Interviewer: What is the target?

Designer: Crh, an HPr-like protein from Bacillaceae. The binder is a nanobody.

Interviewer: The target sequence is: MVEKTVVVGVEPGLQASAAAGFVQKANSFAAEIFLEKNNRRVNAKSIMGLLSLAVASGETVTLIGDGADDQAGIDALTAFLTEPTKV

The starting nanobody, numbered sequentially rather than by an antibody scheme, is: QVQLVESGGGLVQPGGRLRLSCAASGFTKDLDFMQWYRQSPGTERELVAAILLKIDLMDYGDSVKGRFTISRDNAKTTVYLEMNSLKPEDTATYYCSATAGYYAYWGRGTQVTVSS

Predicted starting complex, target first:
């Protein structure tokens, strides 16, 4: 199990295409992956779960991975969250 | 112009079924995901079902899981919501939404009424 706290740098946060990209990337890993904000934990592989968390740019979230490729998954999603998406 | 057109709503009895459609047109970018929301009087808008079109990942709200099915056509320009075992609490205006780029787009909604 891997746990990592991340400050969200992607604009405008986890919404619109950024949310789609995040969920798609999370689903490429076998490990269970969760995203937590303000003591609310959601499945990072769930479109509905992710959108319900309403993560904005600049907020602090926690990634939790549990499974065979958990470290690789958390590393990839950390990179996704911390790199600004410019259009 | 970008347009989302919902259809298929109506009046049904409890236990009945309906199929909603949402046709998307005018988009210049690939759609990322399409969604169904609903809102009934006195409640907040609720996300009912979503599909991530690139990988056909489908997700449902707990209140409709097992009864509703989201799907899409081969061109990924129309999504459907099959609603089975309808209950009075499913009565709402159902809205289609689509996401492309930084924007979310909305249809005008279609009414579903479940009443005996």
């Amino acid at each position: 199990m891997v746990e990592k706290t991340v400050v969200v740098g992607v604009e405008p946060g986890l919404q619109a295409s950024a949310a789609a990209g995040f969920v798609q990337k999370a689903n490429s890993f076998a490990a269970e992956i969760f995203l937590e904000k303000n003591n609310r934990r959601v499945n990072a592989k769930s479109i509905m779960g992710l959108l319900s968390l309403a993560v904005a740019s600049g907020e602090t979230v926690t990634l939790i991975g549990d499974g065979a490729d958990d470290q690789a998954g958390i590393d990839a999603l950390t990179a996704f969250l911390t790199e600004p998406t410019k259009v | 112009q970008v347009q989302l057109v919902e259809s298929g709503g109506g009046l049904v009895q409890p236990g009945g079924r309906l199929r909603l459609s949402c046709a998307a047109s005018g988009f210049t970018k690939d759609l990322d995901f399409m969604q169904w929301y609903r809102q009934s009087p006195g409640t907040e808008r609720e996300l009912v079902a979503a599909i991530l079109l690139k990988i056909d990942l489908m997700d449902y709200g707990d209140s409709v899981k097992g009864r509703f099915t989201i799907s899409r056509d081969n061109a990924k320009t129309t999504v459907y919501l099959e609603m089975n075992s309808l209950k009075p609490e499913d009565t709402a205006t159902y809205y289609c939404s689509a996401t492309a780029g930084y924007y979310a787009y909305w249809g005008r909604g279609t009414q579903v009424t479940v009443s005996s």

Where does it sit?

Designer: On a largely helical patch of the target, covering Ala16 to Asn27 and Lys45 to Leu51, with Pro12 and Val87 nearby. Every structure and binding change here is a computer prediction, not an observation.

Interviewer: The first trial changes binder Lys54 to Arg, Asp59 to Lys, Gly101 to Leu and Tyr102 to Lys. Lys54 touches target Gln24, Asp59 hydrogen-bonds to Ser46 and the backbone of Ile47 and Met48, Gly101 bonds to Ser17, and Tyr102 meets Val87. Is binding predicted to stay intact?

Designer: No, it is impaired, and the model cannot place the variant reliably. Losing Asp59's bonds is a plausible cause, but simultaneous edits obscure the blame.

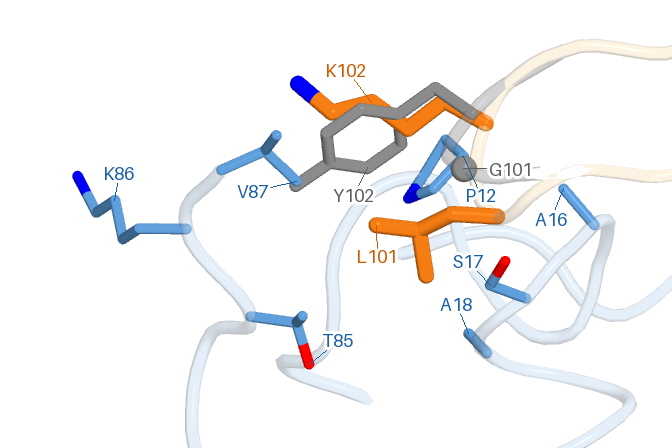
Binder Tyr102 to Lys and Gly101 to Leu, laid onto the earlier pose near target Ser17 and Val87, with old side chains gray, new ones orange and target residues blue. In every panel, a dashed line is a polar contact in that particular model; a bond that most other predictions lack is treated as absent in the text.

Interviewer: Binder Ile55, in CDR2, rests against target Gln24. Is Ile55 to Gly likely to make the nanobody stickier?

Designer: No, likely less sticky, and its placement is uncertain. Glycine removes the side chain covering Gln24 and may also loosen the loop.

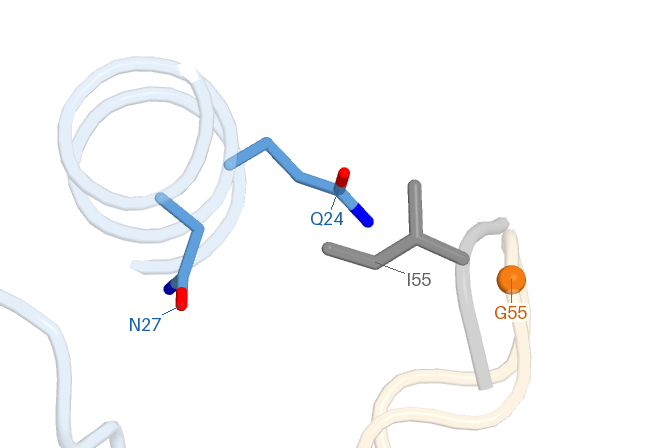
Binder Ile55 to Gly beside target Gln24 and Asn27.

Interviewer: Take Asp59 to Lys alone, at the CDR2 position bonded to target Ser46, Ile47 and Met48. How does it fare against the incumbent, the best design so far?

Designer: It fares worse in the prediction, without a dependable pose. Backbone NH groups at the start of a helix suit a carboxylate, and lysine cannot accept their hydrogen bonds. That probably explains the loss.

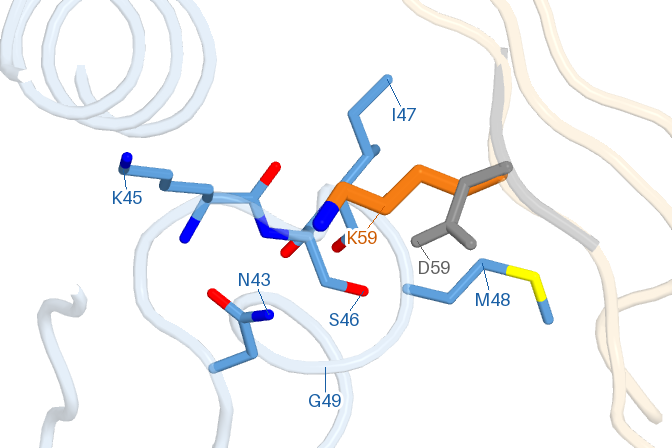
Binder Asp59 to Lys, laid onto the earlier pose near target Ser46, Ile47 and Met48.

Interviewer: Binder Lys29, in CDR1, only grazes target Val87. Does Lys29 to Met leave the target more firmly bound in the model?

Designer: No, about as firmly, so the starting design stays. Met29 makes no lasting contact, suggesting a peripheral position. Binder Phe33 picks up target Ala19 and Ile47 without evident benefit.

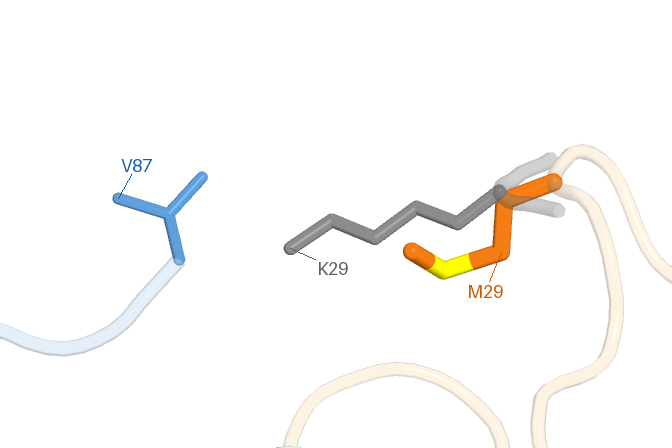
Binder Lys29 to Met near target Val87.

Interviewer: Next come Leu31 to Ile and Asp32 to Ser in CDR1. Leu31 has no regular partner, while Asp32 bonds to target Ser17 and touches Ala20. Does predicted binding survive?

Designer: Yes, and it improves, making this the incumbent. Ile31 stays clear of the target, and Ser32 keeps the Ser17 bond but leaves Ala20. Binder Phe33 gains target Ala16, Ile55 gains Asn27, Ala50 shifts from Ile47 to Met48, and Leu57 loses Ile47. A small neutral residue may settle better here, though neither edit is isolated.

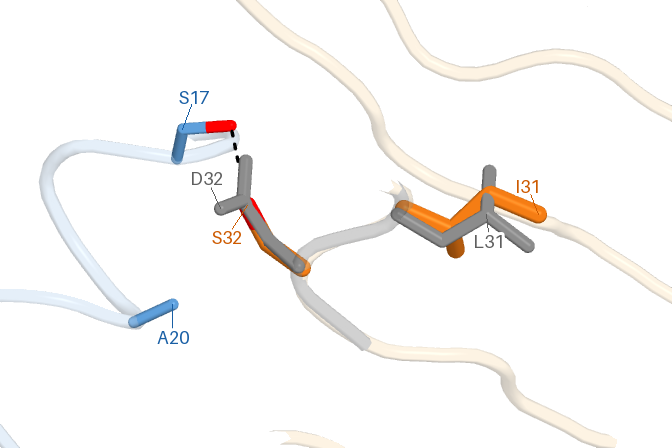
Binder Asp32 to Ser and Leu31 to Ile near target Ser17 and Ala20.

Interviewer: Binder Ile55 now touches target Gln24 and Asn27. Is Ile55 to His expected to be stickier?

Designer: No, likely less sticky. His55 keeps only Gln24. Binder Lys54 loses Gln24 and Ala50 loses Met48, although Leu52 gains Ile47. A flat, polar ring may fit this helix less well than a branched aliphatic group.

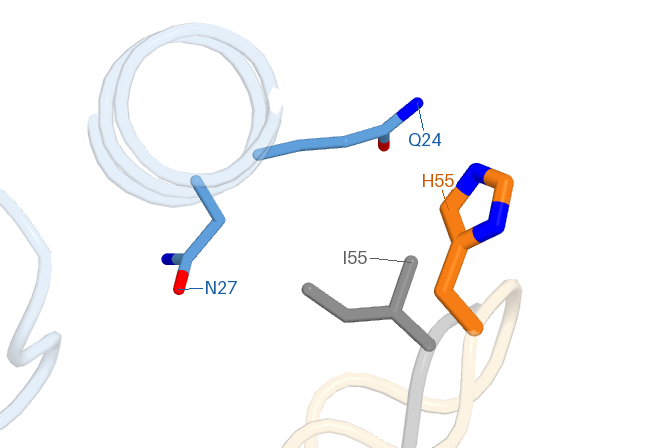
Binder Ile55 to His beside target Gln24 and Asn27.

Interviewer: Binder Gly101, in CDR3, bonds to target Ser17 through its backbone. How does Gly101 to Arg compare?

Designer: About equally in the model, so it isn't kept. Arg101 makes the same bonds, presumably because they need no particular side chain.

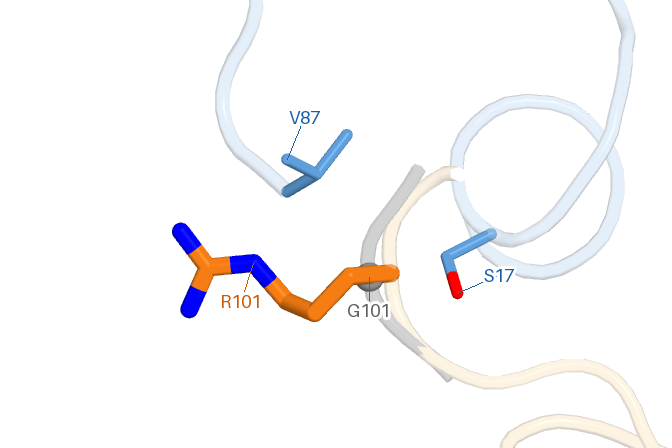
Binder Gly101 to Arg near target Ser17 and Val87.

Interviewer: Binder Leu57, in CDR2, lightly brushes target Val23, Asn27 and Lys45. Is the predicted hold firmer with Leu57 to Trp?

Designer: No, far less firm, and no reliable pose emerges. The indole may be too bulky, so light contact need not mean spare room.

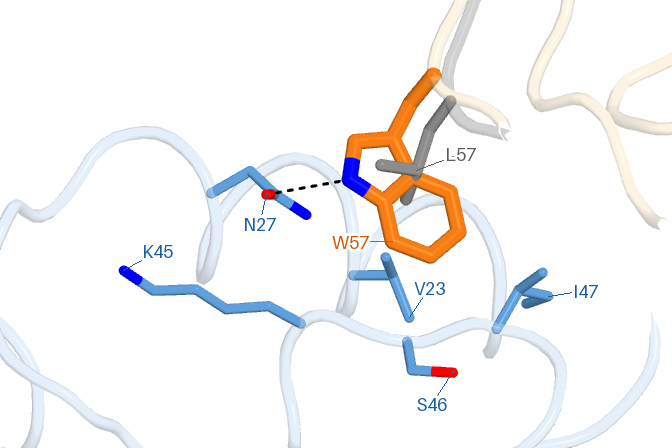
Binder Leu57 to Trp near target Val23, Asn27 and Lys45.

Interviewer: Binder Met58, also in CDR2, makes no consistent target contact. Does Met58 to Pro preserve binding?

Designer: Yes, and it is predicted to improve it, so it joins the incumbent. Pro58 doesn't touch the target either, but binder Leu52 gains target Ile47. Proline might steady the backbone beside Asp59, though the contacts cannot establish that.

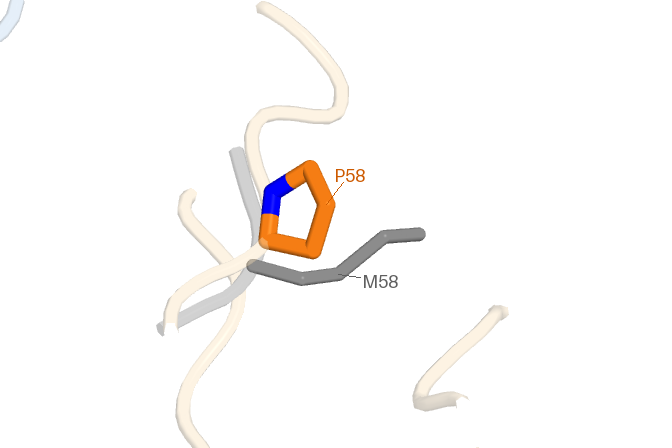
Binder Met58 to Pro, with no target residue close enough to draw.

Interviewer: Now Phe33 to Met, Ala100 to Val, Gly101 to Gln and Ala104 to Asn. Phe33 touches target Ala16, Ala20 and Leu51, Ala100 skims Ser17, Gly101 bonds to it, and Ala104 has no partner. Stickier?

Designer: Yes, likely stickier, and all are carried forward. Met33 keeps both alanines and trades Leu51 for Ile47, while the CDR3 replacements behave as before. Binder Asp59 engages target Ile47 more fully, and Ala50 loses Met48. Flexible methionine may mould to this nonpolar patch, but the credit belongs to the set.

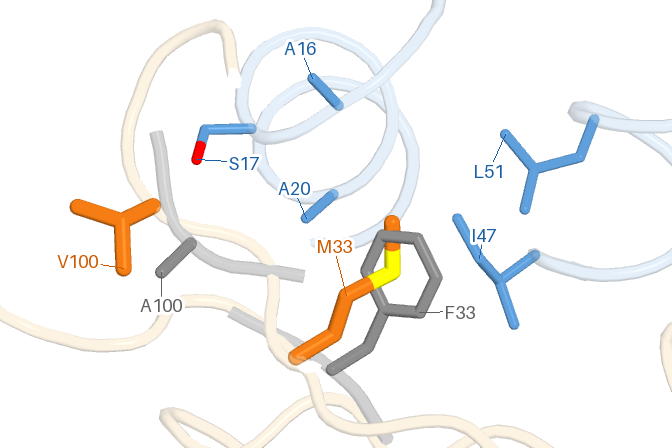
Binder Phe33 to Met and Ala100 to Val near target Ala16, Ser17, Ala20, Ile47 and Leu51.

Interviewer: Consider Ser32 to Trp, Leu57 to Glu, Asp59 to Asn and Tyr102 to Pro. Ser32 bonds to target Ser17, Leu57 brushes Asn27 and Lys45, Asp59 holds Ser46 through Met48, and Tyr102 now meets Pro12. How does that fare?

Designer: Far worse by prediction, with no trustworthy placement. Tryptophan could crowd Ser17, and asparagine lacks aspartate's charge, but no single cause can be assigned.

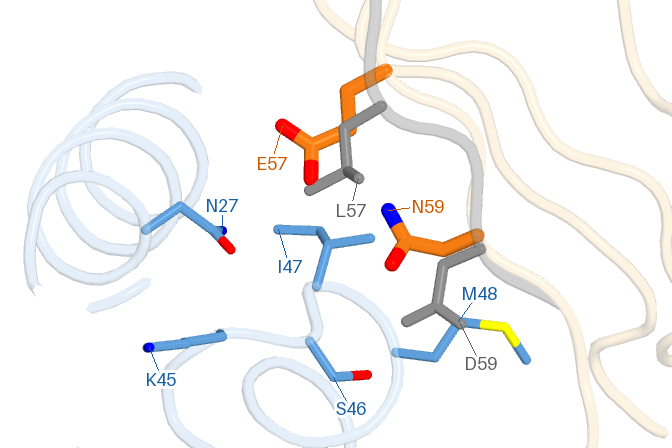
Binder Asp59 to Asn and Leu57 to Glu near target Asn27 and Lys45 through Met48.

Interviewer: With binder Tyr102 lying against target Pro12, does Tyr102 to Ile give a firmer modelled hold?

Designer: No, about as firm, and the incumbent stays. Ile102 also touches Pro12, so the aromatic ring seems dispensable.

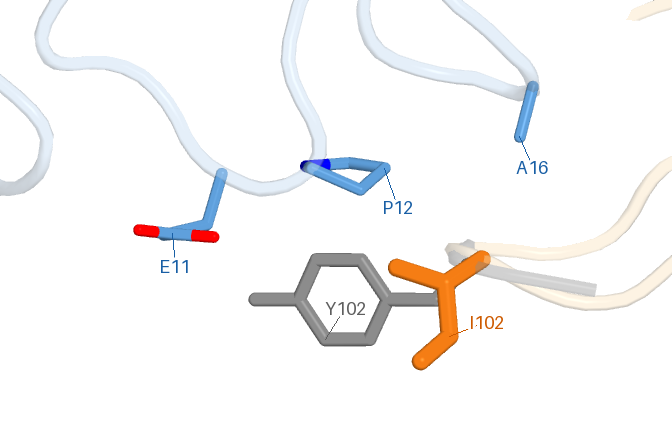
Binder Tyr102 to Ile near target Glu11, Pro12 and Ala16.

Interviewer: Next are Leu52 to Glu, Asp59 to Phe, Thr99 to Ala and Tyr102 to Ser. Leu52 contacts target Ala20, Val23 and Ile47, Asp59 bonds to Ser46 through Met48, Thr99 touches Ala16, and Tyr102 touches Pro12. Is binding expected to remain intact?

Designer: No, it is severely impaired, and the pose is unresolved. Glu52 would put charge against nonpolar residues, and Phe59 cannot make aspartate's bonds. Either could contribute.

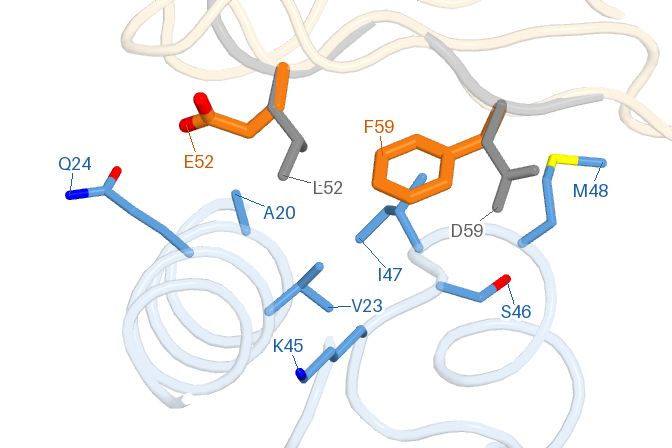
Binder Asp59 to Phe and Leu52 to Glu, laid onto the earlier pose near target Ala20, Val23, Ser46 and Ile47.

Interviewer: Binder Ser32 bonds to target Ser17, and Lys54 touches Gln24. Are Ser32 to Leu and Lys54 to Arg likely to add stickiness?

Designer: No, likely much less sticky. Leu32 touches Ser17 without the hydrogen bond, and Arg54 hardly reaches Gln24. Binder Met33 also loses target Ala16, and Tyr102 loses Pro12. The missing bond is a reasonable suspect, though arginine may share the blame.

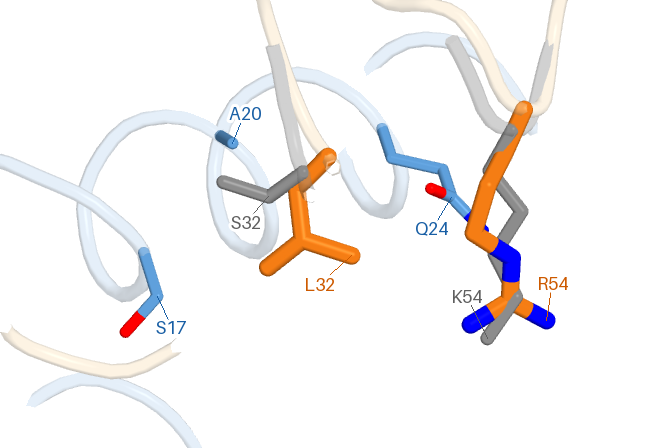
Binder Ser32 to Leu and Lys54 to Arg near target Ser17, Ala20 and Gln24.

Interviewer: What about Ala50 to Leu, Asp59 to Tyr, Val100 to Phe and Tyr102 to Phe? Ala50 grazes target Ile47, Asp59 bonds to Ser46 through Met48, Val100 skims Ser17, and Tyr102 meets Pro12.

Designer: That is predicted to fare far worse, with no settled pose. The carboxylate is gone again, and added bulk may cause crowding, but these effects can't be separated.

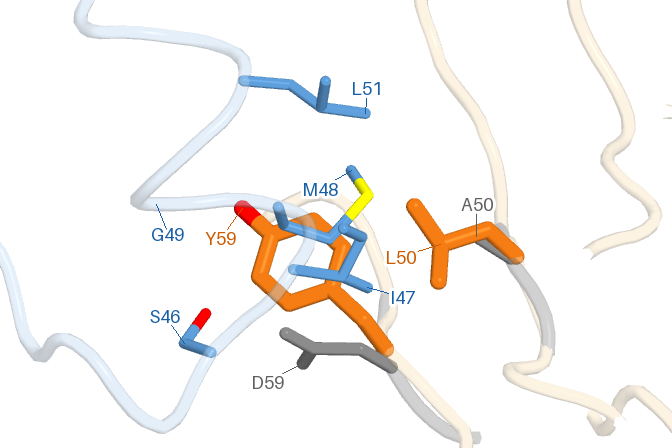
Binder Asp59 to Tyr and Ala50 to Leu, laid onto the earlier pose near target Ser46, Ile47 and Met48.

Interviewer: Binder Ile55 touches target Gln24, and Val100 skims Ser17. Do Ile55 to Tyr and Val100 to Gln hold the target more firmly?

Designer: No, far less firmly in the model. Both keep their partners, though binder Lys54 loses Gln24, as it does with His55. A ring may disturb that neighbour, but this small contact change doesn't fully explain the drop, and Gln100 could contribute.

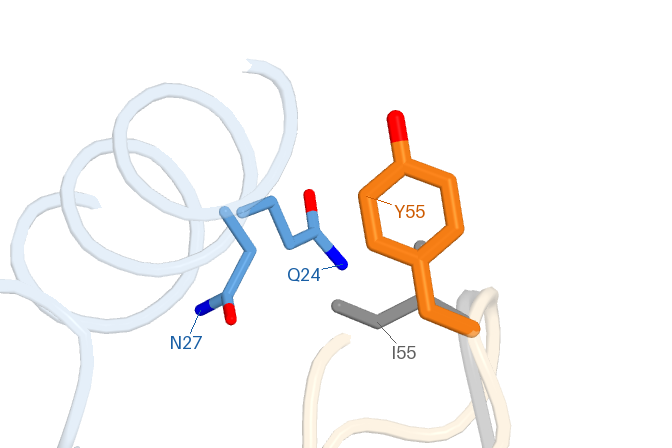
Binder Ile55 to Tyr beside target Gln24 and Asn27.

Interviewer: Binder Met33 spans target Ala16, Ala20 and Ile47, while Leu57 brushes Asn27 and Lys45. Do Met33 to Leu and Leu57 to Tyr leave binding intact?

Designer: No, predicted binding suffers greatly. Leu33 keeps only Ile47, and Tyr57 gains nothing. Binder Ser32 sits less snugly on Ser17, and Leu52 loses Ile47. Leucine may lack the reach of methionine or phenylalanine, and tyrosine may be too bulky, as tryptophan seems to be.

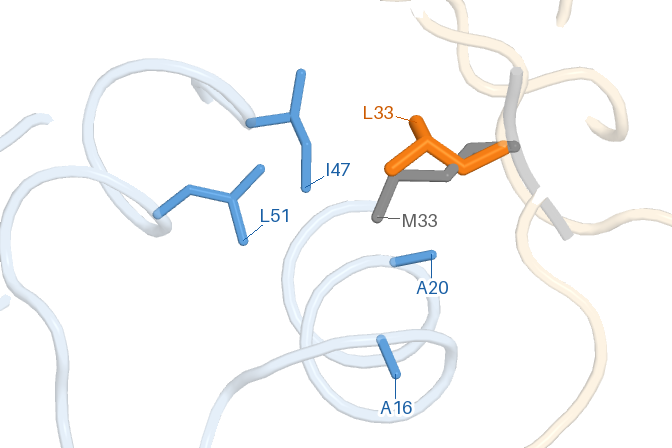
Binder Met33 to Leu near target Ala16, Ala20, Ile47 and Leu51.

Interviewer: Binder Thr99, in CDR3, rests on target Ala16. Is Thr99 to Ser likely to be stickier?

Designer: Yes, likely stickier, and it is kept. Ser99 still touches Ala16, and the binder's framework Leu47 gains target Leu51. Dropping a methyl group may let the surfaces settle closer.

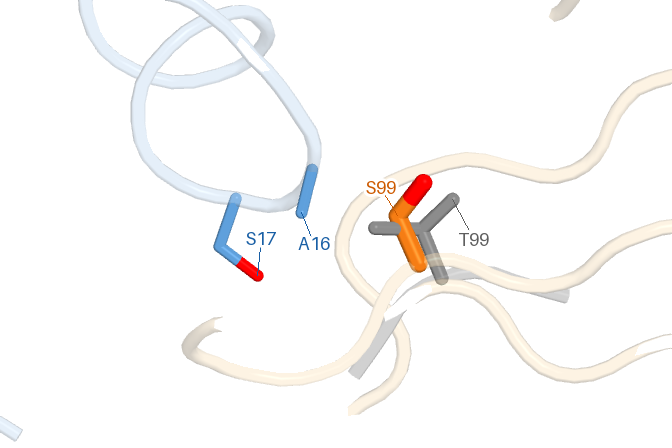
Binder Thr99 to Ser near target Ala16 and Ser17.

Interviewer: Which design is best overall?

Designer: That one, which is predicted to bind far better than the start, with a confidently modelled interface. It carries Ile31, Ser32, Met33, Pro58, Ser99, Val100, Gln101 and Asn104.

Its sequence is: QVQLVESGGGLVQPGGRLRLSCAASGFTKDISMMQWYRQSPGTERELVAAILLKIDLPDYGDSVKGRFTISRDNAKTTVYLEMNSLKPEDTATYYCSASVQYYNYWGRGTQVTVSS

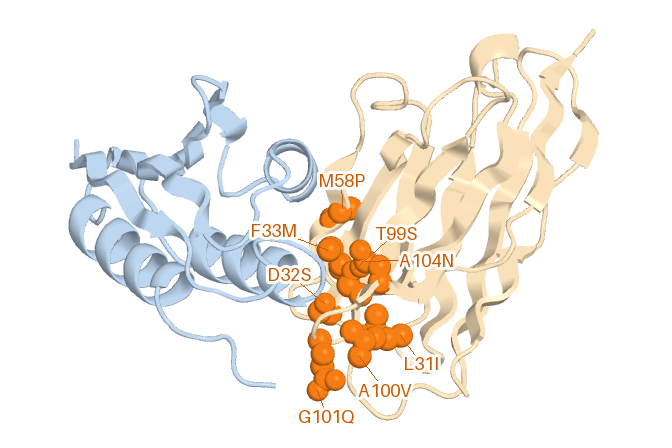
The final complex, with the target pale blue, the binder pale orange and side chains changed from the start as orange spheres.

Interviewer: What does this target want from a binder?

Designer: The predictions favor nonpolar contact between polar anchors. Binder Asp59 supplies a carboxylate for target Ser46 and the Ile47 and Met48 backbone, while small, polar Ser32 and the backbone at 101 bond to Ser17. Between them, binder Met33, Leu52 and Leu47 cover target Ala16, Ala20, Val23, Ile47, Met48 and Leu51. Branched Ile55 and neighbouring Lys54 meet target Gln24, serine at 99 suits Ala16, and proline is favored at 58. Binder positions 29, 101 and 102 tolerate some variation.

The predictions argue against replacing Asp59, putting glycine or rings at 55, and large aromatics at 57. Bulk at 32, leucine at 33 and charge at 52 also look unfavorable, though that evidence comes only from combined edits.